# Side-chain edits in a minibinder against a Paenibacillus HPr domain-containing protein

The target is an HPr domain-containing protein from Paenibacillus, and the sequence used may be one domain of it. Its binding site is largely helical, with aromatic and aliphatic side chains bordered by polar groups.

Target sequence: MQRTTQIGWEISKTANQFKSSCVLKFGTVAVDAKSILSVFVTLADQQQYELYVIGPDAEEAKRAMSDLFARYDLSYVIK

Starting minibinder, 85 residues: SRESPREFLERKDREAYPLLLELLRLERAFSAARRAGSPEAPRIRRQLVRLRRRIIRLLRGVNPTDPHIRAAIARLRAAPEADAQ

Computed backbone of the complex, before any changes:
């Protein structure tokens, strides 16, 4: 519970630092990574995540999100 | 004034953000107090129970029948004593 809460908060906080759109997909779920509510209710451990980033600062956003996912040892692919 | 579904979710998201941040802070504080044998641990546990109830009410206000929301509520209900693992 604490780990999932922390990861969800960090995802939303990090995504909100950027102007780019950030969509997080896992399984059949796609959520706006900037929405803490959507992330919190859908986030699950042991998923492979797909991160879609489009926008003017997309490269910075991808780097920040990649560092976050690596820090929490989450399995992911940048799209 | 009529609120669109998108505006409704944005408002709920703004309401949720400080609560989930506080949840994280209190979960960390409770874990640290437990490890230290602090007499503060029972007080922090009571704060967690109250906060989780508040978050559950917020989630029910969004969509009480949504399967993801129901699962999140179940996780919150199971958590207060489970933080004591």
């Amino acid at each position: 519970m604490q780990r999932t809460t922390q990861i969800g908060w960090e995802i939303s906080k990090t995504a909100n630092q950027f102007k780019s759109s950030c969509v997080l997909k896992f399984g059949t779920v796609a959520v706006d990574a900037k929405s803490i509510l959507s992330v919190f209710v859908t986030l699950a451990d042991q998923q492979q995540y797909e991160l879609y980033v489009i926008g003017p600062d997309a490269e910075e956003a991808k780097r920040a999100m990649s560092d976050l996912f690596a820090r929490y040892d989450l399995s992911y692919v940048i799209k | 004034s009529r609120e669109s579904p998108r505006e409704f979710l944005e408002r709920k998201d703004r309401e949720a953000y400080p609560l989930l941040l506080e949840l994280l802070r209190l979960e960390r504080a409770f874990s640290a107090a437990r490890r230290a044998g602090s007499p503060e641990a029972p007080r922090i546990r009571r704060q967690l129970v109250r906060l989780r109830r508040r978050i559950i009410r917020l989630l029910r206000g969004v969509n009480p029948t949504d399967p993801h929301i129901r699962a999140a509520i179940a996780r919150l209900r199971a958590a207060p004593e489970a933080d004591a693992q």

Nothing here is tested in an assay: all structures and effects on binding are model predictions.

At the start, binder helix 1 lies against target Q2, Q6, W9, I36, L37 and F40, and its D13 hydrogen-bonds to target S35 and the backbone of I36 and L37. Helix 2 touches target L37, while helix 3 covers F40, V41 and T42. Each mutant is made from, and compared with, the current lead, the best binder design up to that point.

## 1. Positions 6 and 76

R to K at position 6 with L to I at position 76 is predicted to be a roughly neutral change. Neither residue at position 6 makes a lasting target contact. I76 keeps the leucine's packing on target F40 and adds M1, consistent with one aliphatic side chain standing in for another. The starting design remains the current lead.

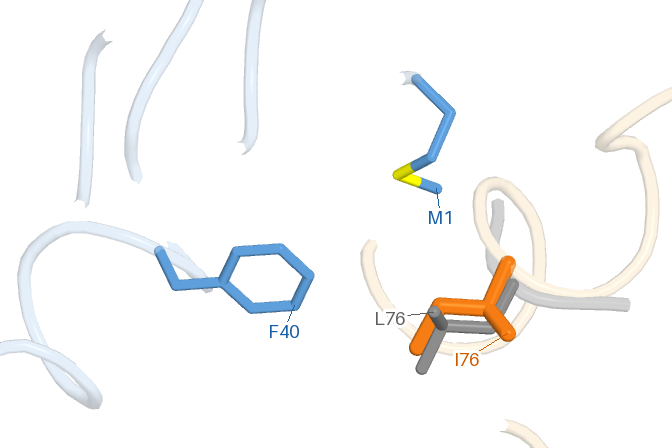
L to I at position 76, with the old side chain in gray, the new in orange and target M1 and F40 in blue. Only one of the repeated predictions is pictured each time, with dashes for its possible hydrogen bonds; some don't hold up in repeat predictions, and the text doesn't count them.

## 2. Positions 17 and 20

The mutant with Y to Q at position 17 and L to V at position 20 shows better predicted binding. Y17 hydrogen-bonds to target W9 and packs on W9 and I36, whereas Q17 only grazes I36. V20 retains target I36 and F40, and binder L24 and E27 gain target W9 and M1, respectively. Smaller side chains may let helix 1 settle differently, although neither edit is isolated. Both carry forward.

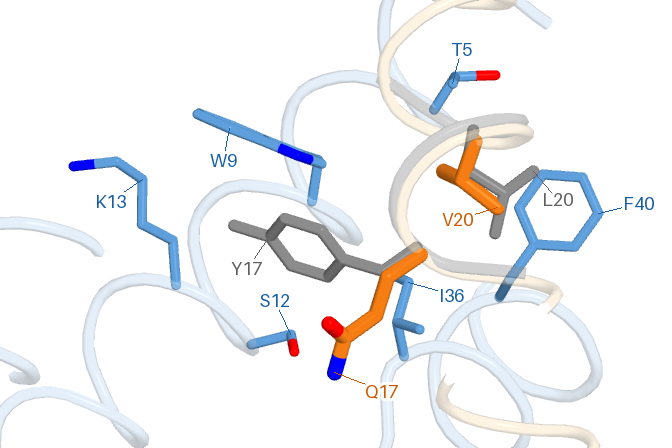
Y to Q at position 17 and L to V at position 20, near target W9, I36 and F40.

## 3. Positions 13 and 16

In the model, D to V at position 13 with A to T at position 16 seems to hurt binding severely. The mutant cannot be placed reliably and is dropped. Valine cannot reproduce the aspartate's hydrogen bonds around target S35, a plausible cause, though threonine also replaces an alanine resting on target L37.

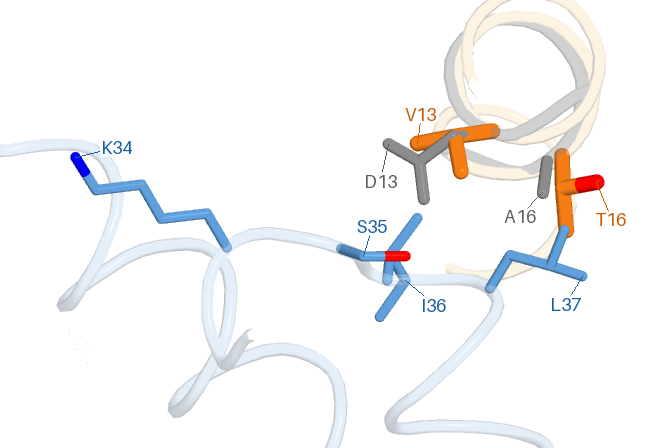
D to V at position 13 and A to T at position 16, overlaid on the current lead's pose beside target K34 to L37.

## 4. Positions 27 and 76

E to Q at position 27 with L to I at position 76 is computed to give a much worse binder. E27 hydrogen-bonds to target T5 and packs on M1 and Q2; Q27 keeps only Q2. I76 holds target F40 but loses M1, which binder A79 picks up. Suspicion falls on position 27 because I76 is tolerated in mutant 1, albeit in a different background. Neither edit is kept.

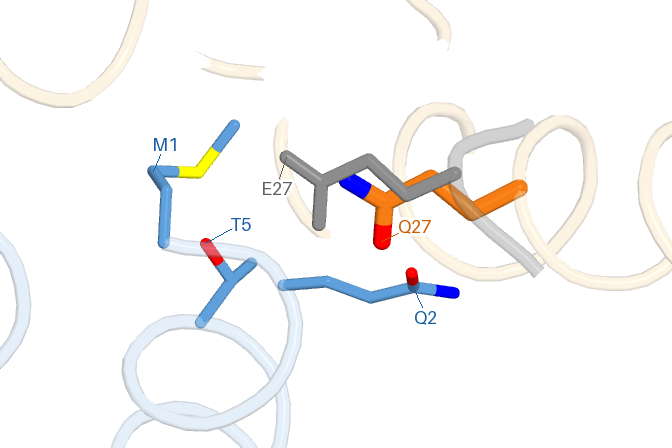
E to Q at position 27, with target M1, Q2 and T5.

## 5. Positions 21 and 76

The mutant with L to R at position 21 and L to E at position 76 shows far poorer predicted binding. No dependable pose emerges. In the current lead, which stands, L21 covers target W9 and L76 covers target M1 and F40. Charged groups probably suit these nonpolar surfaces badly, but either edit could be responsible.

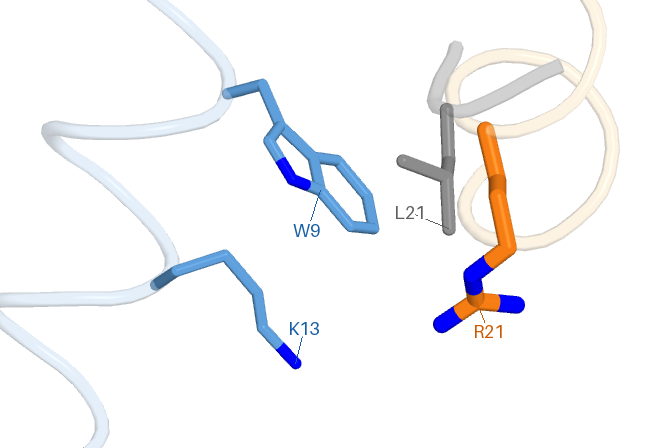
L to R at position 21, with target W9 and K13.

## 6. Positions 13 and 27

D to Q at position 13 with E to D at position 27 seems to weaken modelled binding greatly. The mutant's placement is uncertain, and it is discarded. Glutamine is longer than aspartate and uncharged, so it may fit poorly beside target S35, while the shorter D27 may fail to reach target T5.

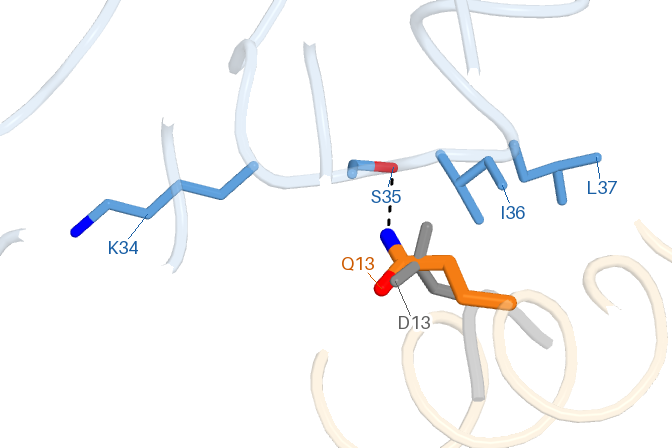
D to Q at position 13, with target K34 to L37.

## 7. Positions 13 and 20

D to T at position 13 with V to I at position 20 is expected to make a worse binder. T13 still hydrogen-bonds to target S35 but loses the bonds to the I36 and L37 backbone. I20 meets target I36 and F40 just as valine does, so the missing backbone bonds are the likelier explanation. The current lead is unchanged.

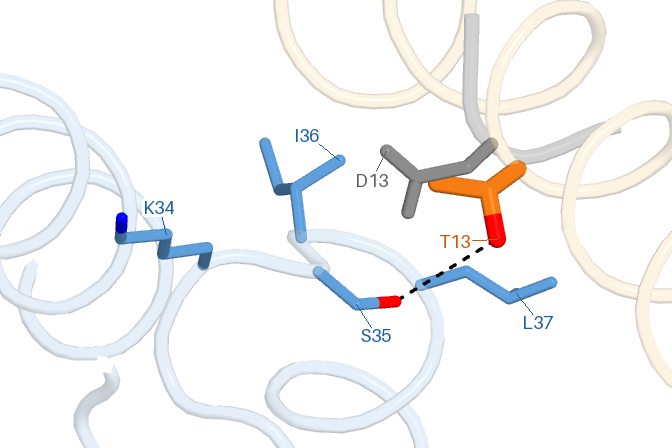
D to T at position 13, with target K34 to L37.

## 8. Positions 16 and 80

The mutant with A to F at position 16 and P to D at position 80 shows better computed binding. Alanine reaches only target L37, while phenylalanine spans I36, L37 and F40; binder H68 also gains target V41. Position 80 has no stable contact before or after, suggesting that the benefit comes from burying more of the hydrophobic patch. Both edits enter the current lead.

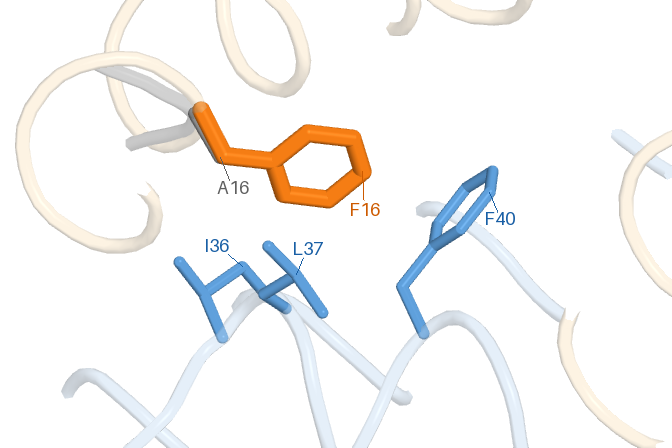
A to F at position 16, with target I36, L37 and F40.

## 9. Positions 20 and 27

V to S at position 20 with E to A at position 27 seems to hurt predicted binding. Valine packs on target I36, but the small, polar serine only brushes W9 and I36. A27 keeps target Q2 without the hydrogen bond to T5, and binder L23 loses T5 as well. Any of these losses may contribute, and the mutant is set aside.

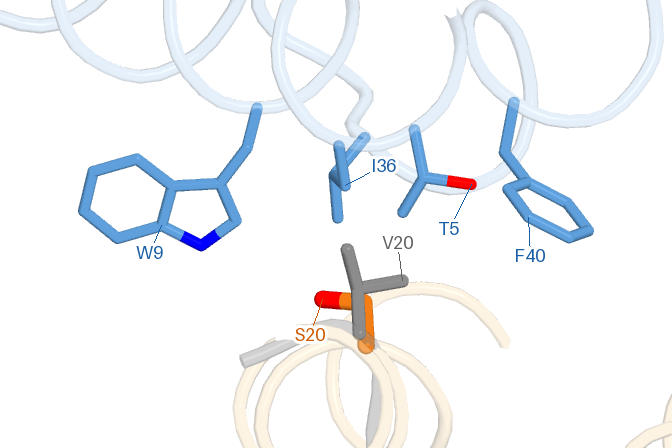
V to S at position 20, with target T5, W9, I36 and F40.

## 10. Positions 28 and 68

R to K at position 28 with H to F at position 68 is probably neutral, according to the prediction. Both residues at position 28 merely skim target Q2 and Q6. F68 keeps the histidine's contacts with target V41 and T42 and adds V29, without evident benefit. Neither edit is retained.

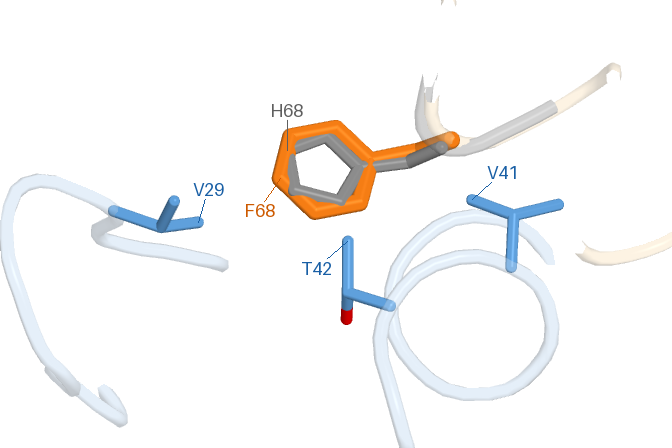
H to F at position 68, with target V29, V41 and T42.

## 11. Positions 16 and 58

The mutant with F to M at position 16 and L to F at position 58 shows stronger modelled binding. M16 covers target I36, L37 and F40 as phenylalanine does. F58 gives up the leucine's marginal contact with target L37, which binder V62 now meets. Flexible methionine or a repacked helix 2 may improve the fit, but the contacts do not settle the cause. This mutant becomes the current lead.

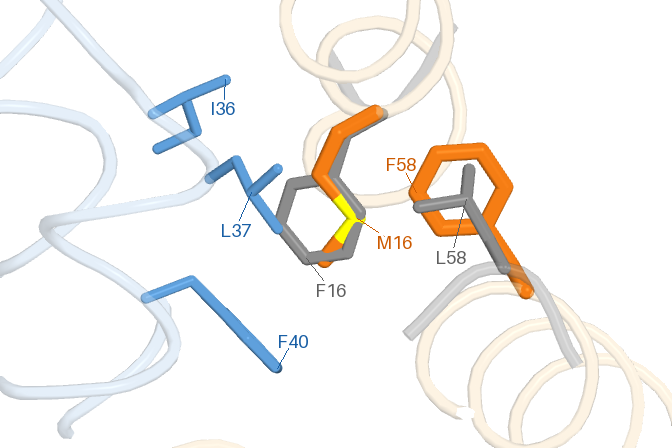
F to M at position 16 and L to F at position 58, with target I36, L37 and F40.

## 12. Positions 16 and 75

M to S at position 16 with R to Q at position 75 seems to damage predicted binding heavily. The binder adopts another pose, with S16 only glancing off target K34, S35 and I36. Where R75 hydrogen-bonds to the target F40 backbone, Q75 bonds to target W9 and the Q2 backbone and lies against T5 and Q6. Removing two holds on the F40 region may permit the shift. The edits are rejected.

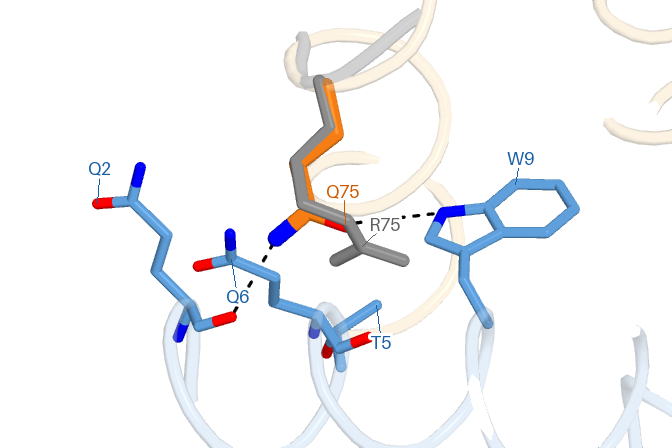
R to Q at position 75, with the current lead overlaid on the mutant's pose near target Q2, T5, Q6 and W9.

## 13. Positions 16 and 27

M to L at position 16 with E to M at position 27 is modelled as about neutral. L16 keeps target L37 and F40 but not I36, and M27 packs on target Q2 and T5 without the glutamate's hydrogen bond. Binder R28 gains a bond to target Q6, while binder L23 loses target T5 and binder R75 loses its backbone bond. Gains and losses may cancel, and the current lead stays.

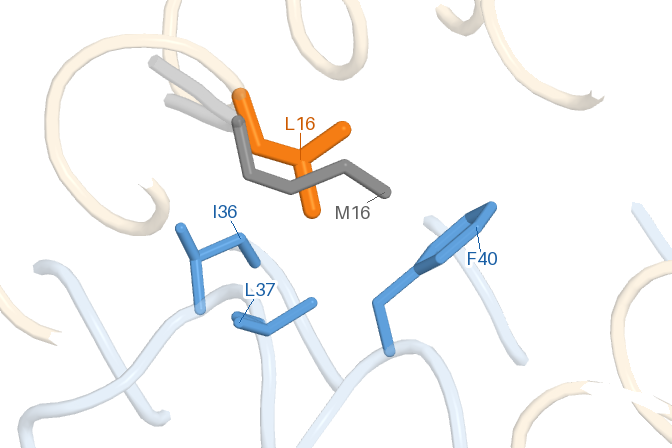
M to L at position 16, with target I36, L37 and F40.

## 14. Positions 13 and 27

The mutant with D to E at position 13 and E to K at position 27 shows much poorer computed binding. It has no trustworthy pose and is not kept. E13 preserves the charge, but its extra methylene may misalign the bonds around target S35. K27 reverses the charge beside target T5 and may share the blame.

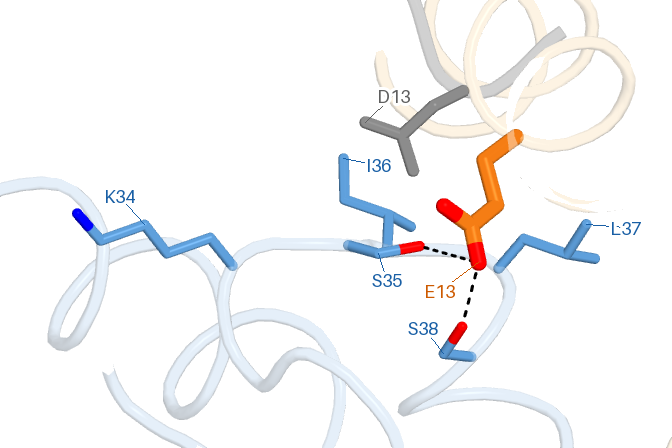
D to E at position 13, with target K34 to S38.

## 15. Positions 27 and 76

E to Y at position 27 with L to F at position 76 seems to reduce predicted binding. Y27 trades the bond to target T5 for packing on M1 and Q2. F76 keeps target F40 and adds M1, but binder H68 and I69 lose target V41, and binder R75 loses its backbone bond. The bulkier rings may displace helix 3. Neither edit carries forward.

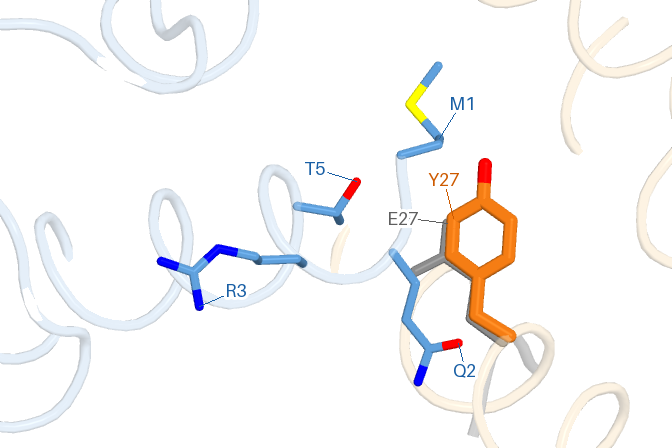
E to Y at position 27, with target M1, Q2, R3 and T5.

## 16. Positions 16 and 68

M to S at position 16 with H to L at position 68 is predicted to yield a worse binder. S16 retains target L37 but loses I36 and F40. L68 contacts target V29 in place of V41 and T42, and binder R75 again loses its backbone bond. Thinner coverage of the hydrophobic surface is a likely cause, and the edits are dropped.

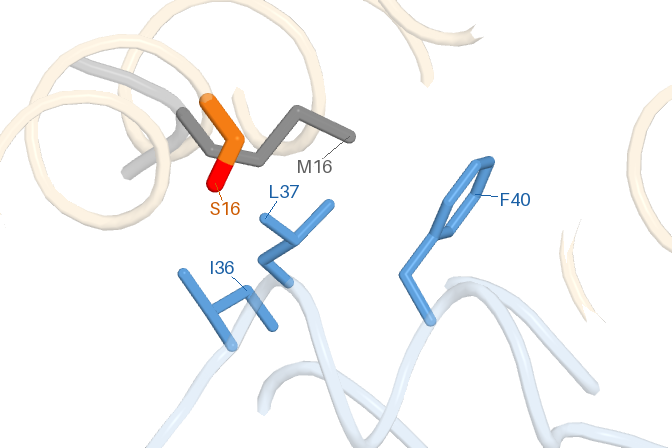
M to S at position 16, with target I36, L37 and F40.

## Final design and target preferences

The best design is mutant 11, which carries Q17, V20, M16, F58 and D80. It has a confidently modelled interface and is predicted to bind far better than the start.

Final sequence: SRESPREFLERKDREMQPLVLELLRLERAFSAARRAGSPEAPRIRRQLVRLRRRIIRFLRGVNPTDPHIRAAIARLRAADEADAQ

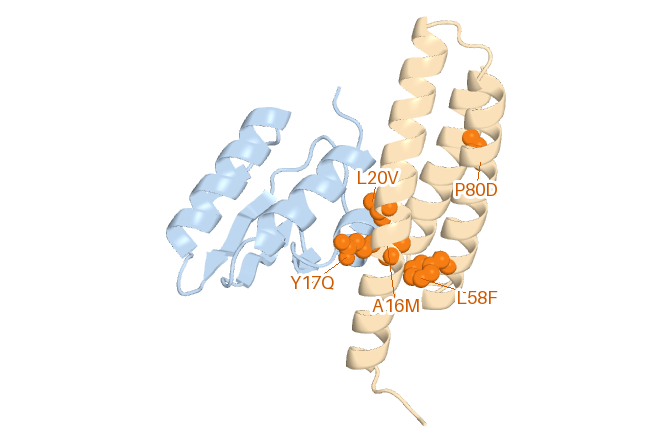
The final complex, with the target in pale blue, the binder in pale orange and side chains that differ from the start as orange spheres.

The predictions favor aspartate at binder position 13, bonded to target S35 and the I36 and L37 backbone. Every replacement fares worse, though each comes with a second edit. Position 16 is best served by a sizeable hydrophobic residue, such as methionine, leucine or phenylalanine, against target L37 and F40. Binder Q17 and V20, favored as a pair, join L21 and L24 around target W9. Binder H68 and L76 cover target V41 and F40, and appear to tolerate phenylalanine and isoleucine, respectively. At position 27, the favored residues keep contact with target T5, through either glutamate's hydrogen bond or methionine's packing.

On the evidence of paired edits, the predictions argue against serine at position 16 or 20, charges at 21 and 76 together, and aromatic rings at 27 and 76 together.